Side-chain recognition between a minibinder and FliT

The binder covered a largely helical surface of FliT, a flagellar protein from Xanthomonadaceae. Leucines and methionines made much of this surface nonpolar, with charged and amide side chains interspersed among them. All structures and changes in binding described here came from computation rather than measurement.

Target sequence: MSLPPLQHLASELATLEAALESRDLERAQTIMSSYDRELRGYIEHMGNSVPMDGLRTLLRMQNELLTTMHGLRDALGDEARSAQRAGHALRAYASVGVAL

Starting binder sequence: MKTELELLEEENKKAAEKNKKDTKENEELAKEVSKNPNPKKLKEFLTIIVLLFQKINTHFTEDLEKIIEEVKKEIEKEKQ

This is the structural model for those sequences.
Amino acid sequence: MSLPPLQHLASELATLEAALESRDLERAQTIMSSYDRELRGYIEHMGNSVPMDGLRTLLRMQNELLTTMHGLRDALGDEARSAQRAGHALRAYASVGVAL
Amino acid sequence: MKTELELLEEENKKAAEKNKKDTKENEELAKEVSKNPNPKKLKEFLTIIVLLFQKINTHFTEDLEKIIEEVKKEIEKEKQ
């Protein structure tokens, strides 16, 4: 075992959060895929030898990051609806102009 | 005729295949949004990221519950 894997997993969660907040989407997706693979591998490898306090901490960090993700998505939802309404109003105006 | 276990295994395999497809599609969406960002496309990307991360969180929670239960059994055995 070359590195403390729980510290690495926790570091990836922090980096994923930073990537999402900075809208570095390709990096966020890369970290997501790496985290998923490495977490599954860690659980399969450790079996009953897991440091439980470390895993509980990791779960808490995951839950906190989910809350952040929901917030970012909701804020973008408000932006998308505002942009869509502006685009819809413009198209409605253009359609009336053409029909005339 | 398939048993309940065989049906569950087939459902899990189909879900795993869908997760791979969703991951690949989101990688392409990330590239697209990075080149031409707008709030609607960013929301689409984040919606998929939330879904994928939720699945990771659910699987981890289930695995953790199994591990906790196994550790409890080993502690009870050692008391004897």

The 80-residue binder initially relied mostly on its second helix. Its F53 sat among target residues including M32, Y35, L65 and M69, while its F60 lay against target L39, I43, L55, L58, L59 and Q62. Each round was compared with the parent sequence, the best design up to that point.

1. The replacements N26S in the first helix and I49H in the second were predicted to be tolerated, with little change in rank. Binder N26 had hydrogen-bonded to target Q29, whereas serine bonded to target R73 in a shifted pose. Histidine kept isoleucine's contact with target M32, gave up M69 and formed a hydrogen bond to the backbone of target L25. The gains and losses may have balanced, and the parent sequence was retained.

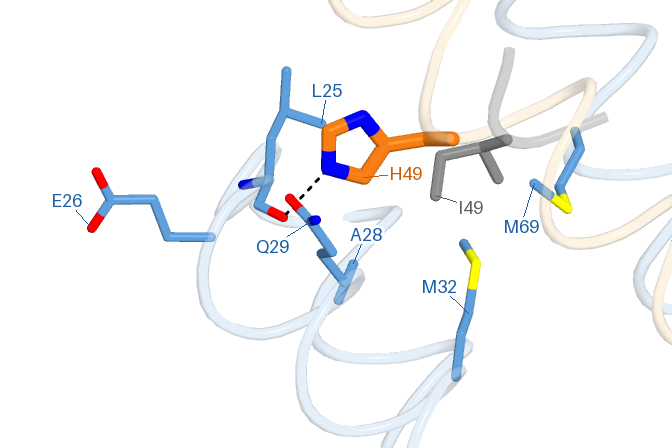
I49H is shown near target L25, Q29, M32 and M69, with the old side chain gray, the new one orange and target residues blue. In every panel, a dashed line is a polar contact in that particular model; only those that persist from model to model count as bonds in the text.

2. Q54L, in the second helix, ranked far better. Glutamine had only grazed target L66 and H70, while leucine settled against L66, a nonpolar pairing that plausibly explained the gain. The binder also shifted, bringing its E4 into a salt bridge with target R56 and its L7 and L8 against target R56 and L55, respectively. Q54L entered the parent sequence.

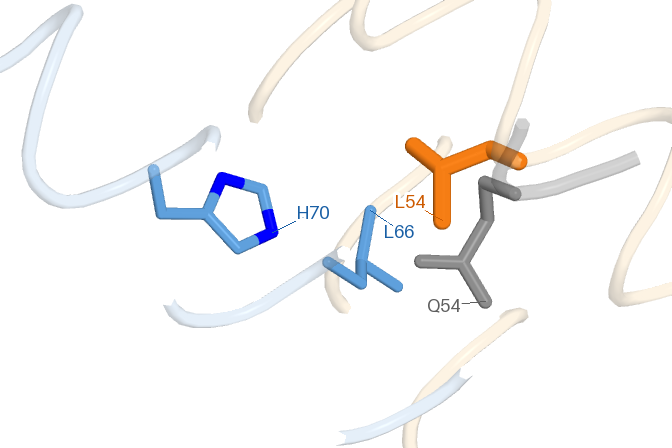
Q54L is shown with target L66 and H70.

3. The predicted effect of I48K, in the second helix, was negative. Neither side chain made a lasting contact with the target, so local contacts did not explain the result. The pose moved, however, and binder E4, L7 and L8 lost interactions around target L55 and R56. The variant was set aside.

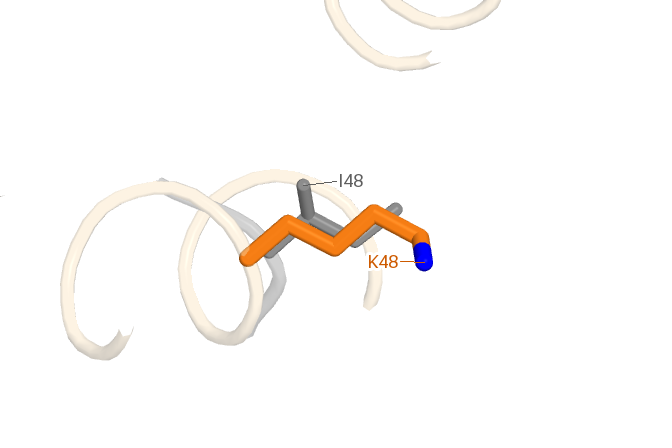
I48K is shown with no target residue near enough to be drawn.

4. Predicted affinity was lower with L64V. In the second helix, leucine had reached both target L55 and L59, but the shorter valine reached only L55, and first-helix contacts were again lost as the pose changed. Reach appeared to matter here as well as nonpolar character, and leucine stayed.

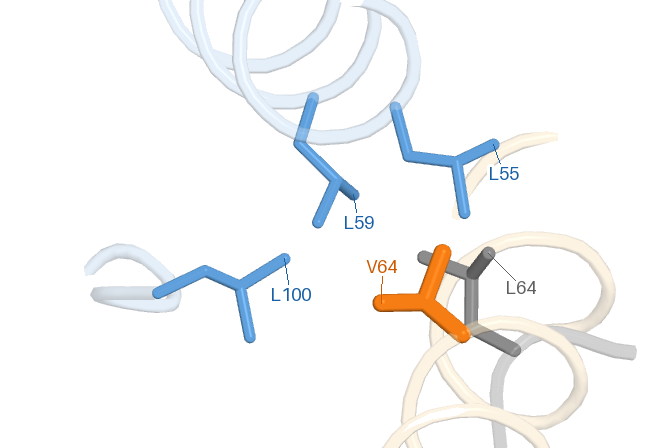
L64V is shown beside target L55 and L59.

5. E11R, in the first helix, was predicted to be severely damaging. Glutamate had rested against target R56 and formed a salt bridge with it, whereas arginine found no stable partner and the binder shifted. Exchanging attraction for repulsion near R56 was the likely cause. The parent sequence kept E11.

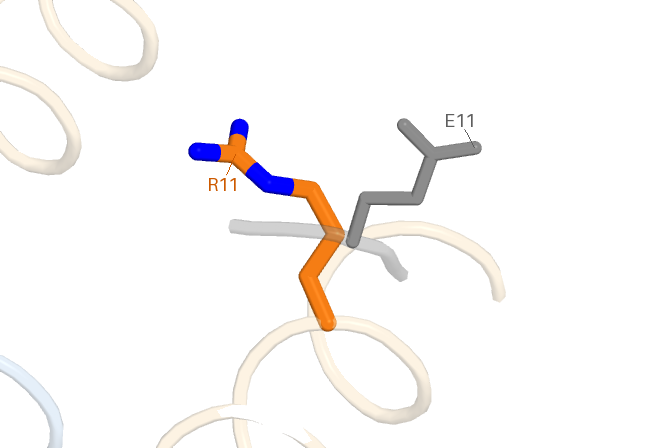
E11R is shown with the old binder laid onto the new pose and no target residue within drawing range.

6. F60G ranked worse and was not adopted. The second-helix ring had spanned the nonpolar patch around target L39, I43, L55 and L58, while glycine made only marginal contact with target L59 and Q62. Lost packing probably accounted for the decline. In the altered pose, binder D22 and E25 formed salt bridges with target R73, which may have offered some compensation.

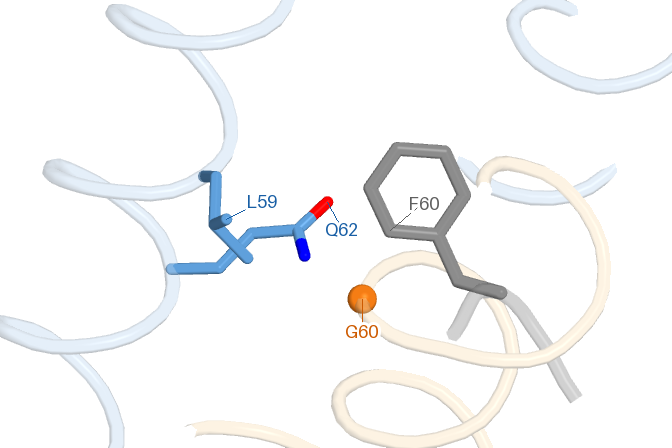
F60G is shown with target L59 and Q62, the old binder being laid onto the new pose.

7. Together, L8W in the first helix and T47D in the second had a strongly negative predicted effect. Binder L8 had fitted against target L55 and R56, and binder T47 had scarcely reached target R73. The variant could not be placed reliably, so its contacts were unknown. Crowding by tryptophan or an unfavorable aspartate in the helix might have been responsible, and neither replacement was kept.

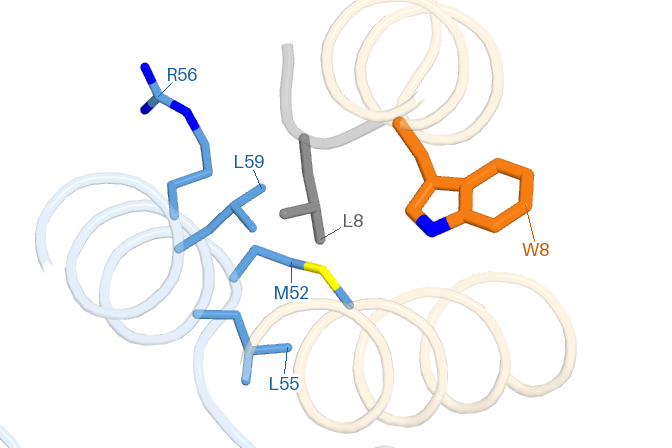
L8W is shown near target M52, L55, R56 and L59, with the variant laid onto the parent's pose.

8. The pair L29Q and I56N ranked far worse. Binder L29, in the first helix, had leaned on target R73, and binder I56, in the second, on target M32, Y35 and D36. No dependable arrangement emerged for the variant. Both replacements put polar amides where hydrocarbon had met the target, a plausible cost that could not be assigned to either alone. The parent sequence stood.

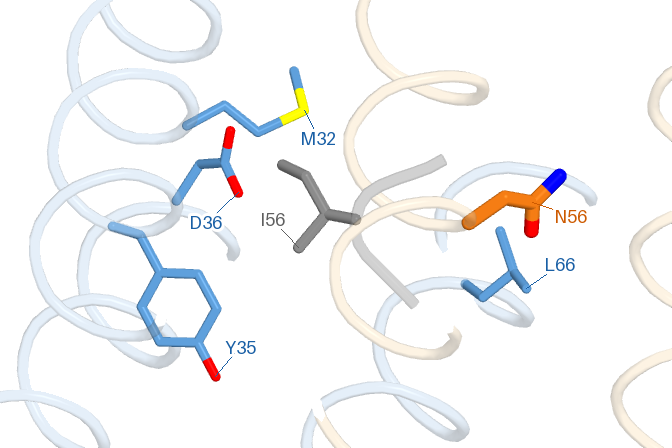
I56N is shown near target M32, Y35 and D36, with the variant superimposed on the parent's pose.

9. With F60L, predicted affinity was much lower. Leucine still touched target L39 and L59 but lost I43, L55, L58 and Q62, suggesting that the patch needed the breadth of an aromatic ring. Size alone could not explain why leucine fared worse than glycine, although this variant lacked the shifted pose and added salt bridges seen with glycine. F60 was retained.

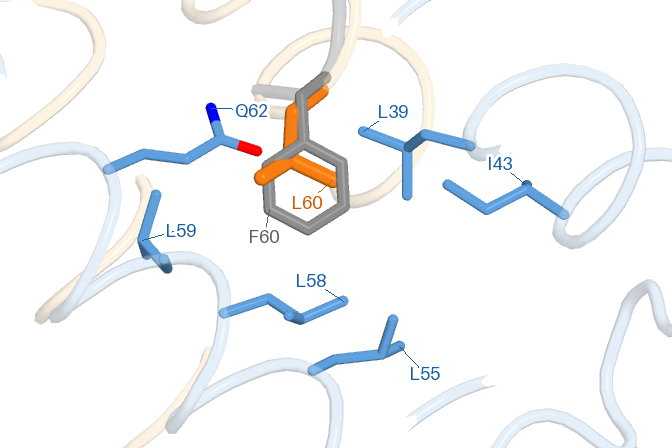
F60L is shown among target L39, I43, L55, L58, L59 and Q62.

10. L52P, in the second helix, was predicted to be highly advantageous. Leucine had lain against target M32, which proline only brushed, so the local contacts did not account for the gain. Proline usually strains or bends a helix and may have subtly adjusted this one. Elsewhere, binder N26 replaced binder D22 as a hydrogen-bond partner of target H70, and binder L42 met target R73. L52P was carried forward alongside Q54L.

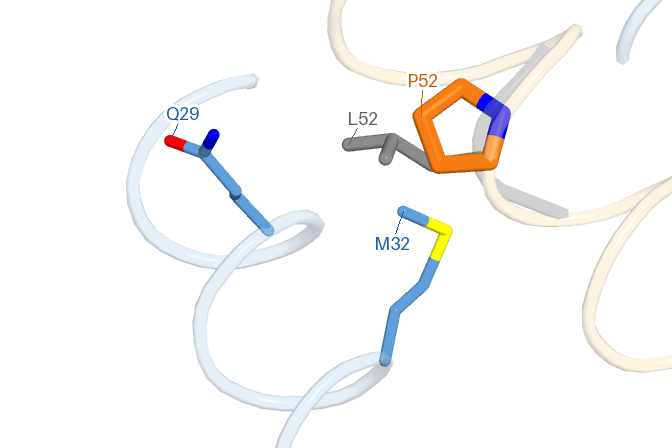
L52P is shown with target Q29 and M32.

11. E11K ranked worse than the new parent sequence and was dropped. Lysine preserved the packing against target R56 but could not form glutamate's salt bridge. Taken with E11R, this pointed to negative charge as the useful property at binder position 11.

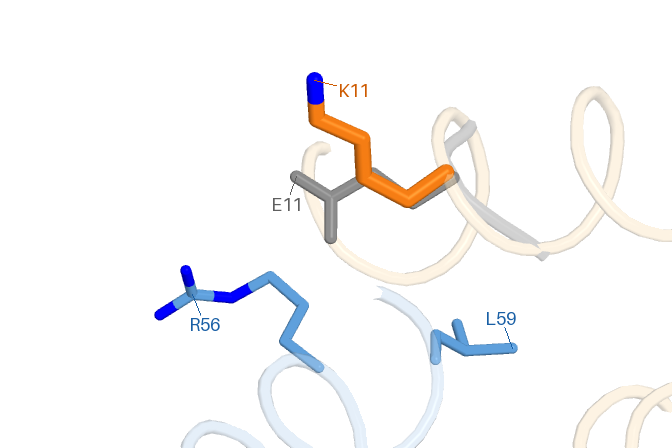
E11K is shown beside target R56 and L59.

12. Predicted affinity was essentially unchanged by K18Q in the first helix with V71I in the second. Glutamine lost lysine's contact with target N63, and isoleucine only skimmed target N48 and M52, where valine had packed. These contacts seemed to contribute little, and neither replacement was taken up.

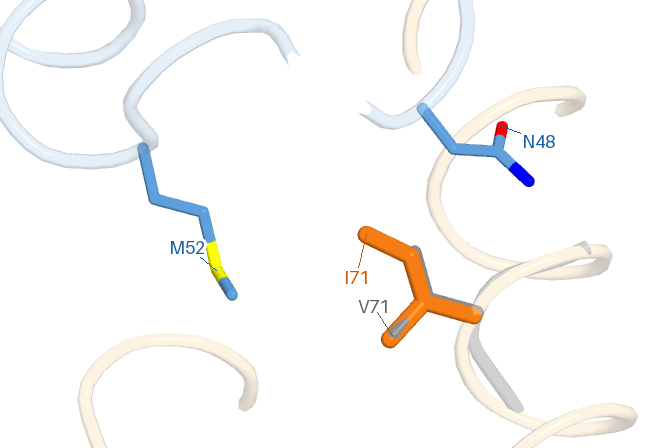
V71I is shown with target N48 and M52.

13. N57A, in the second helix, was predicted to be tolerated. Asparagine had rested on target Q62, which alanine hardly reached. The amide therefore appeared dispensable, or its loss was offset by alanine's preference for helices. The parent sequence remained as it was.

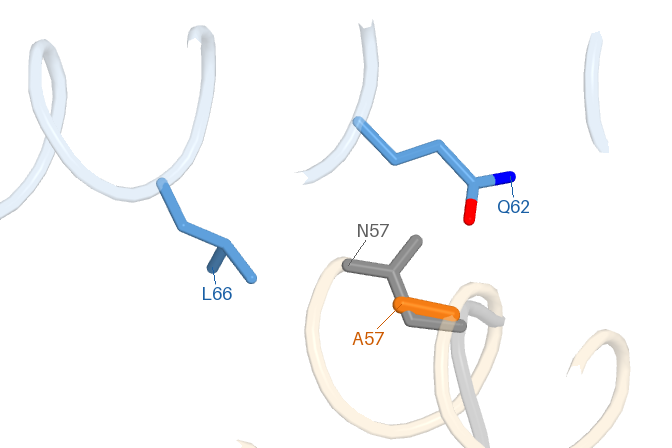
N57A is shown near target Q62 and L66.

14. The predicted effect of F45I was neutral. At this second-helix position, isoleucine kept the contacts with target L72, R73 and L76 but not those with L25 and M69. Binder I49 picked up target L25, perhaps covering for the missing ring. Phenylalanine stayed in the parent sequence.

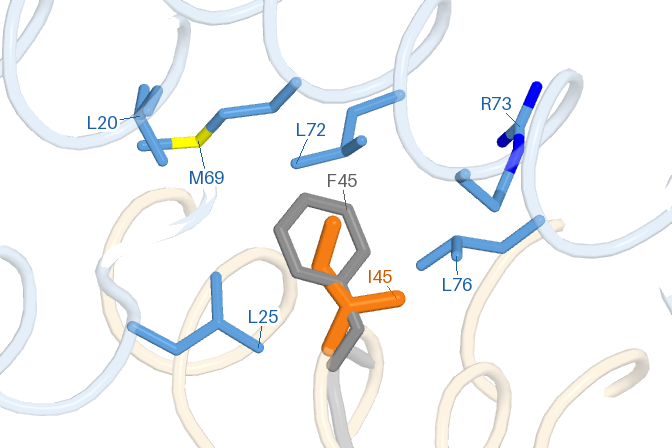
F45I is shown among target L25, M69, L72, R73 and L76.

15. P39L, in the loop between the helices, combined with I48K ranked better. Proline had contacted target A80, which leucine approached only loosely, while both isoleucine and lysine at binder position 48 lay against target Q29. These contacts gave no clear reason for the gain. I48K alone had ranked worse in round 3, but in a different parent sequence, so neither replacement could be credited individually. Both were carried forward.

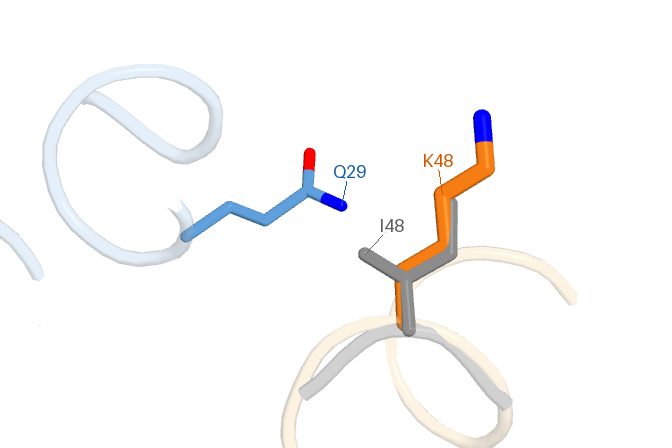
I48K is shown beside target Q29.

16. E4Q in the first helix, together with F45I, left predicted affinity about level. Glutamate had formed a salt bridge with target R56 and touched target M52 and D53, at the price of lying near D53's negative charge. Glutamine made only a hydrogen bond to R56, so lost attraction and relieved repulsion may have cancelled. Isoleucine again gave up target L25 and M69. Neither replacement was adopted.

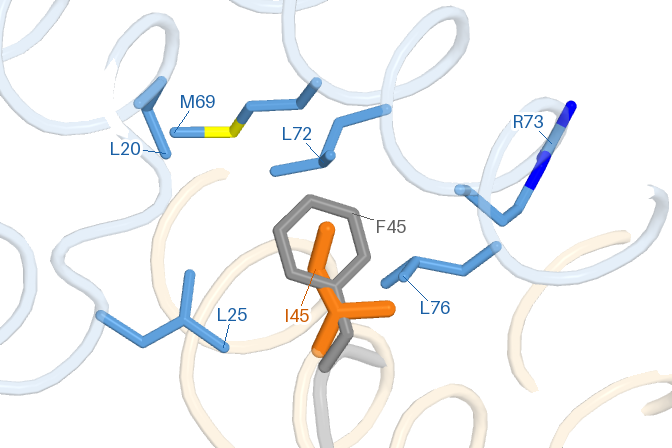
F45I is shown with target L20, L25, M69, L72, R73 and L76.

The best design overall came from round 15 and carried P39L, I48K, L52P and Q54L. It ranked far better than the start, and its interface was predicted with confidence.

Final binder sequence: MKTELELLEEENKKAAEKNKKDTKENEELAKEVSKNPNLKKLKEFLTKIVLPFLKINTHFTEDLEKIIEEVKKEIEKEKQ

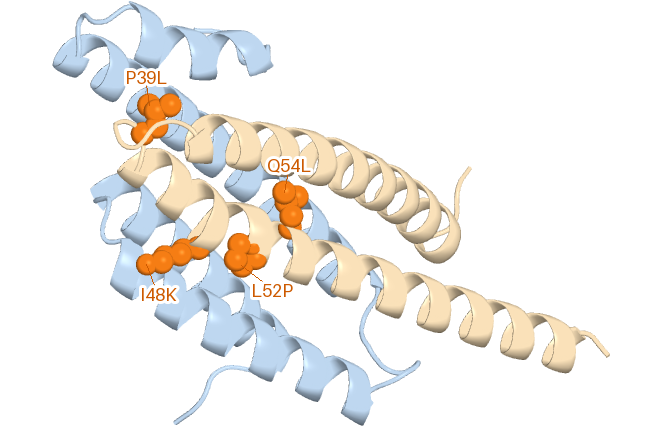
The final complex is shown with the target pale blue, the binder pale orange and the side chains that differ from the start as orange spheres.

Against this FliT surface, the predictions favored a nonpolar face on the binder's second helix, with a broad aromatic ring at position 60, leucine at 54 against target L66, and leucine at 64 reaching target L55 and L59. Binder F53, I49 and I56 completed that face, although none was varied alone. On the first helix, they favored an acidic residue at position 11 facing target R56, with binder L8 packed nearby. Proline at 52 and the pairing of leucine at 39 with lysine at 48 were also preferred, for reasons that remained unclear and may be specific to this scaffold. Binder positions 45 and 57 accepted smaller side chains. The predictions disfavored smaller residues at 60 or 64, positive charge at 11, and the combinations L8W with T47D and L29Q with I56N.